# Reviewing a helical minibinder against a PAH2 domain

This site asks a binder to cover a hydrophobic surface of methionine, leucine and aromatic side chains while accommodating the charged and polar groups around it. The target is a PAH2 domain-containing protein from Gloeophyllaceae, and the starting design is a 79-residue minibinder that meets it with two helices.

Target sequence: MSMSPTMMSNERSKRPMNPHTTDSALNYLDDVKSQCDEEPGTYDAFLDVMKDFKDGRVEPRGVIQRICSLFHRHPTLLHGFNNWLPDGWRIEYGRDVRGVEVITIITPTERTTRPATSYA

Starting binder sequence: MSEEERRARERVKEAARSRFEPPYLAEIARAAAAGASSEERFYAESSGFADIIFYLVRELGREEEEEERRRRRRRRRRR

Every structure and binding effect described here is computed, not measured. Each step mutates the parent sequence, meaning the best binder design up to that point.

## Helix 1 and the near end of helix 2

Step 1 is Ser18Glu, and the model output is improved binding to the target. Neither serine nor glutamate holds a steady target contact from this helix 1 position, so the contacts do not explain the gain. Glu18 enters the parent sequence.

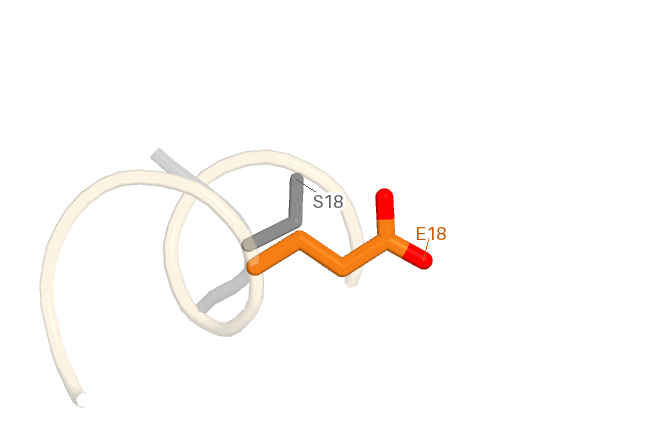
Ser18Glu, with the old side chain in gray and the new in orange; target residues, blue in close-ups, are too distant to appear here. The close-ups each come from a single predicted structure, whose polar contacts are dashed; the discussion ignores those that don't recur across predictions.

Judged against the parent sequence, Ser38Trp/Arg41Val/Ser47Asp in step 2 confers greatly diminished predicted binding. In the parent, binder Ser38 and Ser47 hydrogen-bond to target Trp89 and Lys54 respectively, and binder Arg41 rests on target Pro86. The variant cannot be placed reliably, so its contacts are unknown. A bulky tryptophan may crowd the target loop, but no single mutation can be blamed, and none is kept.

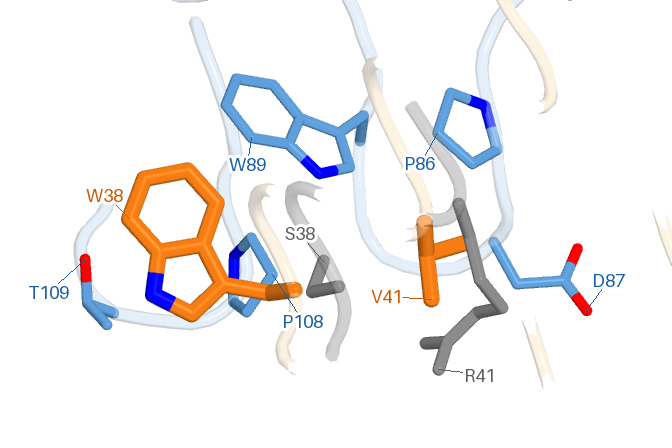
Ser38Trp and Arg41Val, with target Pro86, Asp87, Trp89 and Pro108.

With the parent as the baseline, Ala16Gly/Arg41Tyr/Tyr43Asn in step 3 sharply lowers predicted affinity. Binder Ala16 only grazes target Thr22, whereas binder Tyr43 lies against target Phe53 and Pro60, and binder Arg41 against target Pro86. Again, no dependable bound structure emerges. Losing the aromatic ring at 43 and loosening helix 1 with glycine are both plausible costs. The set is dropped.

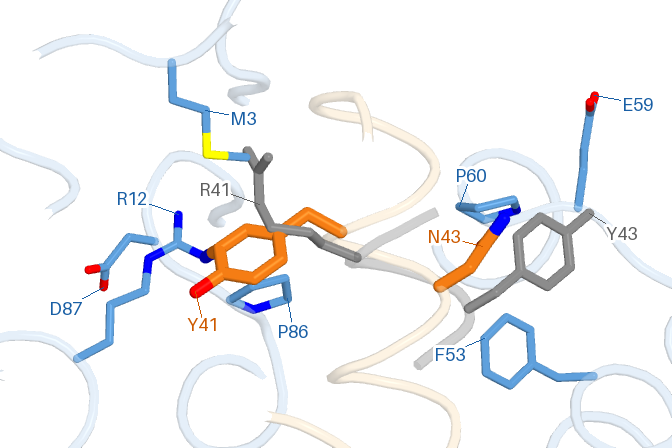
Tyr43Asn and Arg41Tyr, with target residues including Phe53, Pro60 and Pro86.

## The central face of helix 2

Binding-wise, the Ser46Met variant of step 4 is predicted to be greatly improved. The serine touches target Phe53 and hydrogen-bonds to the backbone of target Trp84. Methionine gives up that bond and nestles among target Met50, Phe53, Phe81 and Trp84. Its long, flexible, nonpolar side chain probably fills a pocket that serine leaves largely empty. Met46 is carried forward.

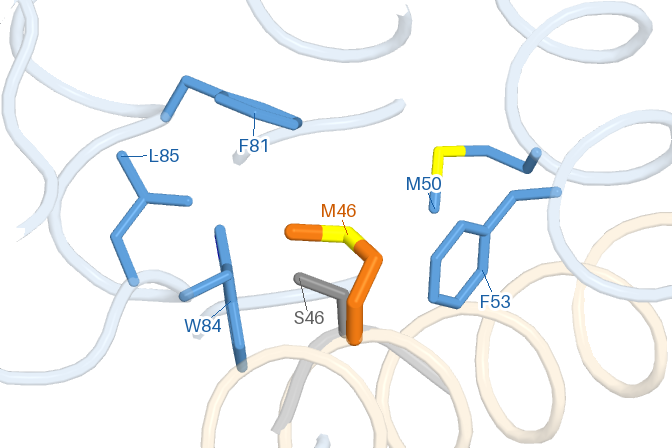
Ser46Met among target Met50, Phe53, Phe81, Trp84 and Leu85.

For Arg41Leu/Glu45Ile/Phe54Leu in step 5, the model returns improved binding. Binder Leu41 keeps the contact with target Pro86. Binder Glu45 also touches only that proline in the parent, while Ile45 adds target Pro16 and Trp84. Binder Leu54 stays on target Met50 and Lys51 but loses phenylalanine's contact with target Lys54. Better nonpolar coverage from position 45 is a reasonable explanation, although this step does not isolate it. All three mutations join the parent.

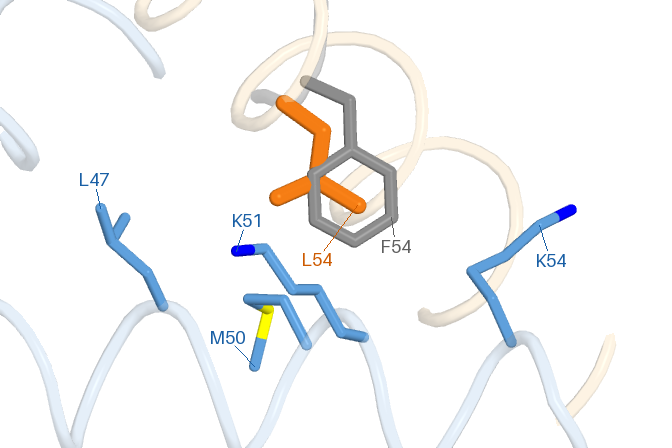
Phe54Leu beside target Leu47, Met50, Lys51 and Lys54.

Compared with the parent, Arg58Glu in step 6 confers no appreciable change in predicted binding. Neither side chain engages the target steadily, which may be why the charge reversal is tolerated. The hydrogen bond from binder Ser47 to target Lys54 disappears without evident cost. Arg58 stays.

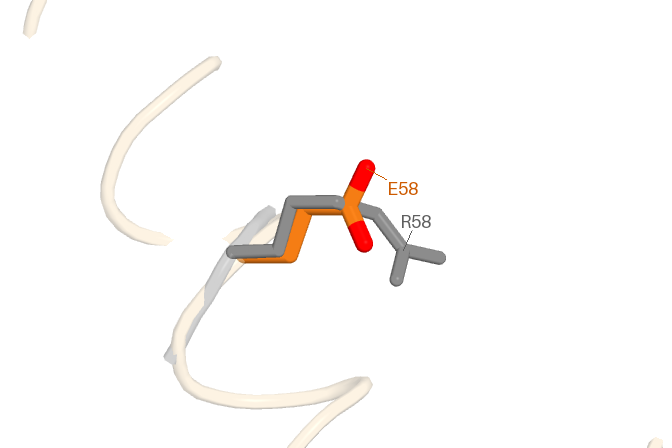
Arg58Glu, with no target residue near enough to draw.

In step 7, Ile53Val keeps predicted affinity near the parent's baseline. Isoleucine contacts target Ala25 and Leu29, while the shorter valine reaches only Leu29. Binder Leu56 also loses touch with target Ala25. This patch appears to tolerate a little less bulk, but the parent retains Ile53.

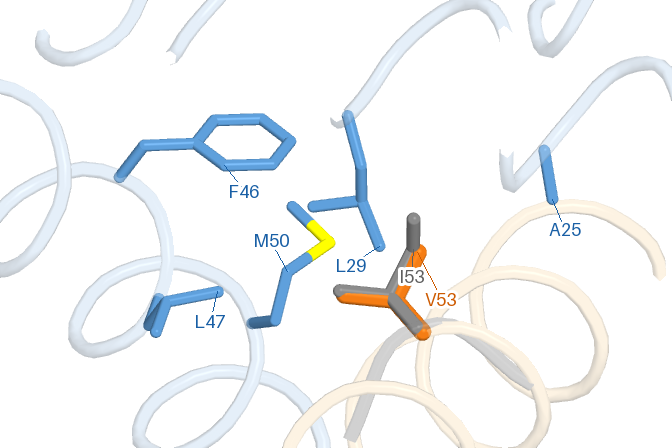
Ile53Val with target Ala25, Leu29, Phe46, Leu47 and Met50.

In terms of binding, the Ser38Asp/Ser47Lys/Val57Ile variant of step 8 is modelled as impaired. Binder Asp38 hydrogen-bonds through its backbone to target Trp89 and touches target Pro108, while binder Glu39 loses its contact with that tryptophan. Binder Lys47 forfeits serine's hydrogen bond to target Lys54 and merely brushes target Phe53. Binder Ile57 meets target Leu29 and Leu47, as valine does. Repulsion between the lysines could contribute, though the effects are not separated. None is adopted.

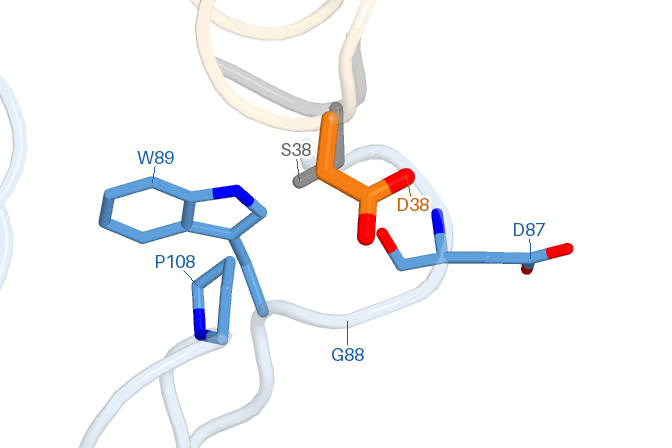
Ser38Asp near target Asp87, Gly88, Trp89 and Pro108.

The model output for Met46Arg, step 9, is severely impaired binding. Arginine retains contact with target Phe53 but loses target Met50, Phe81 and Trp84. The likely reason is that a charged guanidinium group is costly to bury in a nonpolar pocket, so length alone is not enough. Met46 remains.

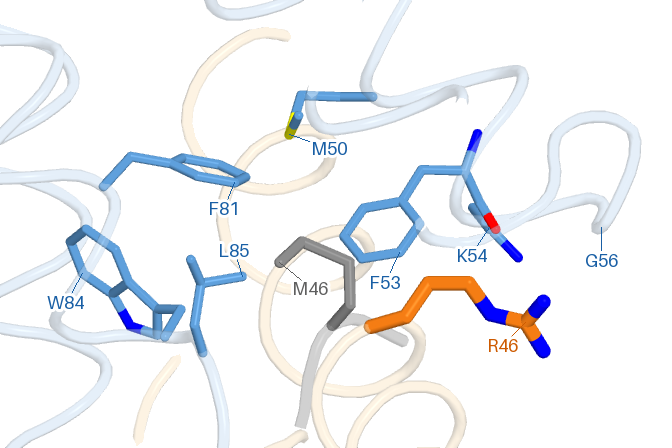
Met46Arg with target residues including Met50, Phe53, Phe81 and Trp84.

## Around the target's N-terminal segment

Judged against the parent, Glu21Leu/Leu25Glu/Ala50Glu in step 10 gives much weaker computed binding. Binder Glu21 hydrogen-bonds to the backbone of target Thr21 and Thr22 and to the Thr22 side chain. Leucine cannot make these bonds and only skims target Asn18 and Pro19. Binder Glu25 meets target Met17, where Leu25 makes only glancing contacts nearby. Binder Glu50 keeps alanine's contacts with target Met50 and Lys54, adding target Phe53 and a hydrogen bond to the Lys54 backbone.

The salt bridge from binder Lys13 to target Asp23 is also lost. The polar losses plausibly outweigh the additions, although a charge beside target Met50 may carry its own cost. The parent stands.

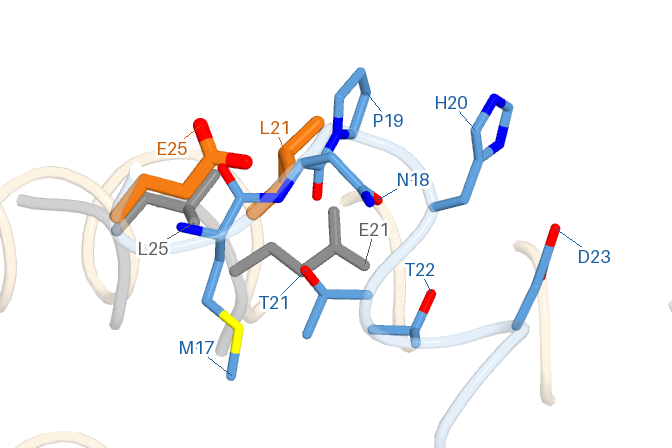
Glu21Leu and Leu25Glu along the target segment from Met17 to Asp23.

Ala31Leu, step 11, leaves expected affinity at about the parent's level. Neither residue has a stable target contact, so the added hydrophobic bulk seems to have nothing to cover. Ala31 is retained.

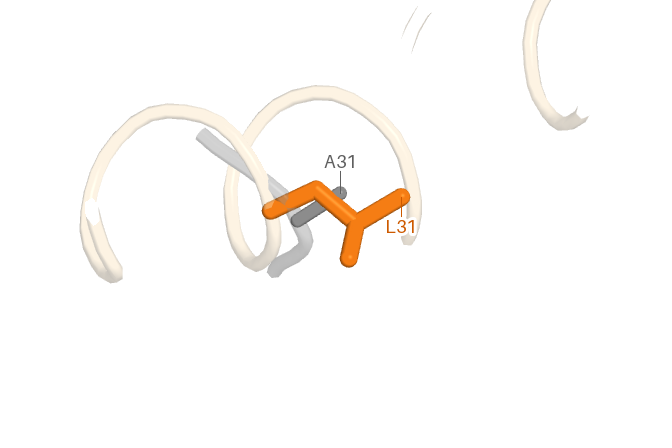
Ala31Leu, with no target residue within drawing range.

Binding-wise, the Ile45Leu/Ile52Ala/Leu54Phe variant of step 12 is predicted to be strongly impaired. Binder Leu45 holds target Pro86 but loses Pro16 and Trp84. Binder Ile52 sits against target Thr22 and Ala25, whereas alanine scarcely reaches the latter. Binder Phe54 has the same partners as leucine, target Met50 and Lys51. Thinner packing at 45 and 52 is the likeliest cause, with the share of each unknown. The set is discarded.

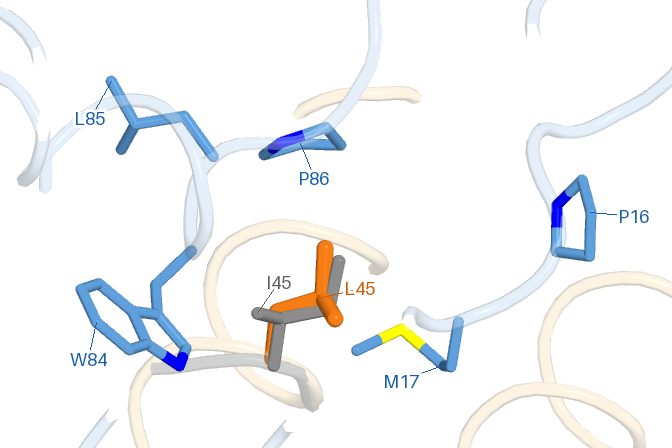
Ile45Leu with target Pro16, Met17, Trp84, Leu85 and Pro86.

For Leu25Pro/Ala29Arg/Ile45Leu in step 13, the model reports impaired binding. Binder position 25 stays at the margin of the interface, and position 29 has no steady contact before or after. Binder Leu45 again loses target Pro16, but here contacts target His20, Trp84, Leu85 and Pro86, so leucine does not always pack sparsely. Proline may distort helix 1, which would fit the loss of the salt bridge between binder Lys13 and target Asp23. These mutations are not carried forward.

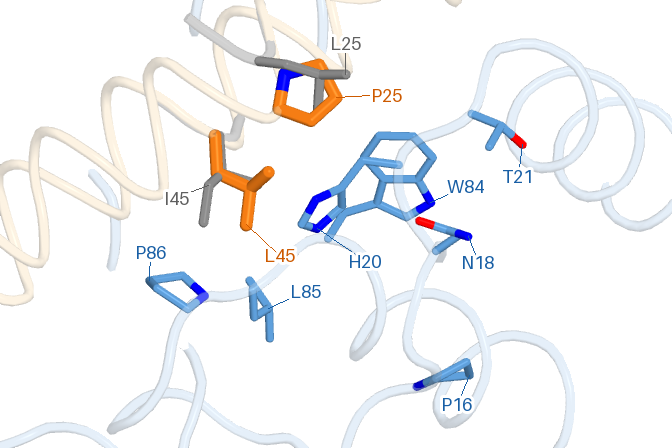
Ile45Leu and Leu25Pro, with target residues including Pro16, His20, Trp84 and Pro86.

## The aromatic pocket and the flanks of helix 2

Set against the parent, Phe42Met/Met46Tyr/Ile53Leu in step 14 confers essentially no change in predicted binding. Binder Met42 keeps target Pro60, Ile64, Pro86 and Trp89 but gives up Phe53, Val63 and Leu85. Binder Tyr46 touches those relinquished residues, along with target Phe81 and Pro60, and hydrogen-bonds to that proline's backbone. It lacks methionine's contacts with target Met50 and Trp84. Binder Leu53 keeps target Leu29 and trades Ala25 for Phe46. The larger residue at 46 may compensate for the smaller one at 42. The parent is unchanged.

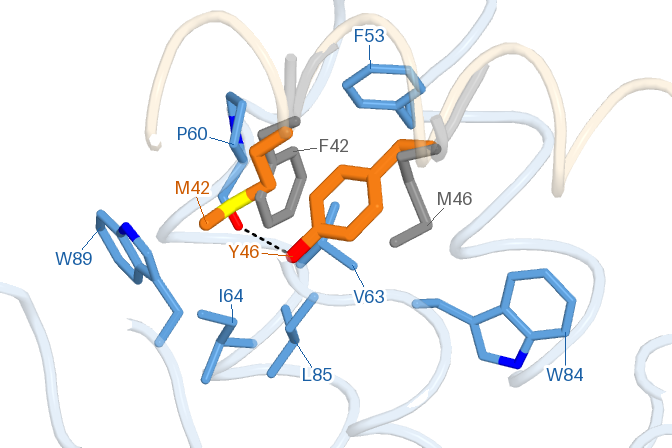
Phe42Met and Met46Tyr, with target residues including Phe53, Pro60, Val63 and Leu85.

With the parent as the baseline, Glu66Arg in step 15 holds computed affinity roughly level. Neither residue makes a lasting target contact, and binder Leu56 loses its contact with target Ala25 without apparent penalty. Glu66 stays.

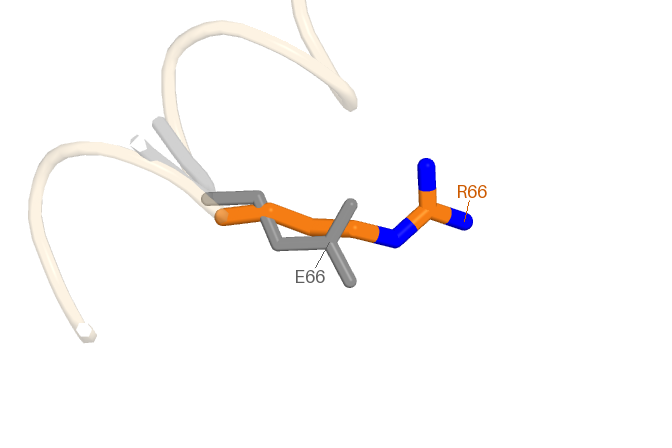
Glu66Arg, with no target residue close enough to show.

As for binding, the Glu39Ile variant of step 16 is predicted to be about unchanged. Glutamate leans on target Trp89, and isoleucine keeps that contact while adding target Pro60. The extra contact brings no clear benefit, so Glu39 is kept.

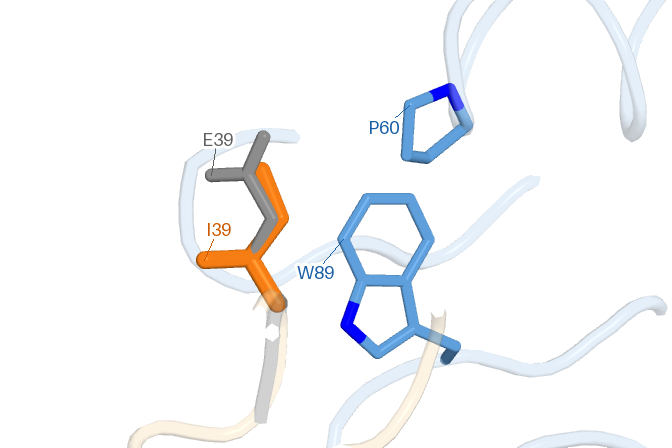
Glu39Ile beside target Pro60 and Trp89.

## The interface as a whole

The best design is the one from step 5, Ser18Glu/Arg41Leu/Glu45Ile/Ser46Met/Phe54Leu. Its predicted binding is far better than that of the starting design, and its interface is modelled with confidence.

Final binder sequence: MSEEERRARERVKEAARERFEPPYLAEIARAAAAGASSEELFYAIMSGFADIILYLVRELGREEEEEERRRRRRRRRRR

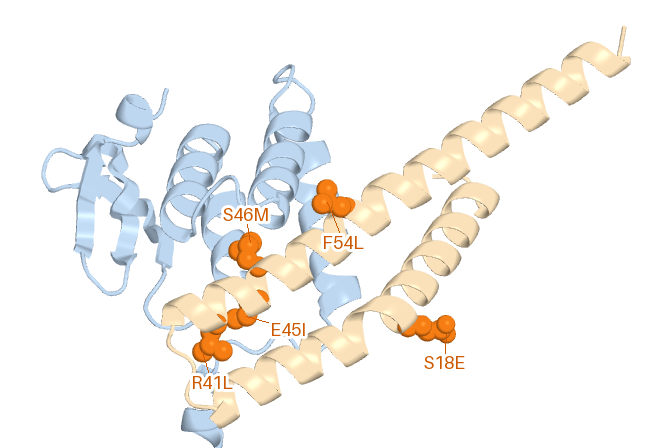
The final complex, with the target in pale blue, the binder in pale orange and side chains that differ from the start as orange spheres.

The predictions favor a continuous nonpolar face on binder helix 2. The clearest preference is at position 46, where methionine fits among target Met50, Phe53, Phe81 and Trp84, and tyrosine is tolerated alongside Met42 and Leu53. Binder Phe42 and Phe49 provide broad aromatic contacts, though Phe49 is untested. Aliphatic residues at 41, 45, 52, 53, 54, 56 and 57 complete the face, with the support for isoleucine at 45 and 52 coming only from combined mutations.

Around that face, the predictions favor keeping the polar pairings: binder Glu21 with target Thr21 and Thr22, binder Lys13 with target Asp23, and a small hydrogen-bonding residue at 38 beside target Trp89. They disfavor arginine at 46 and, less certainly, proline within helix 1 and the removal of bulk at 43 or 52. Changes away from the interface are mostly neutral in the model, with Glu18 the unexplained exception.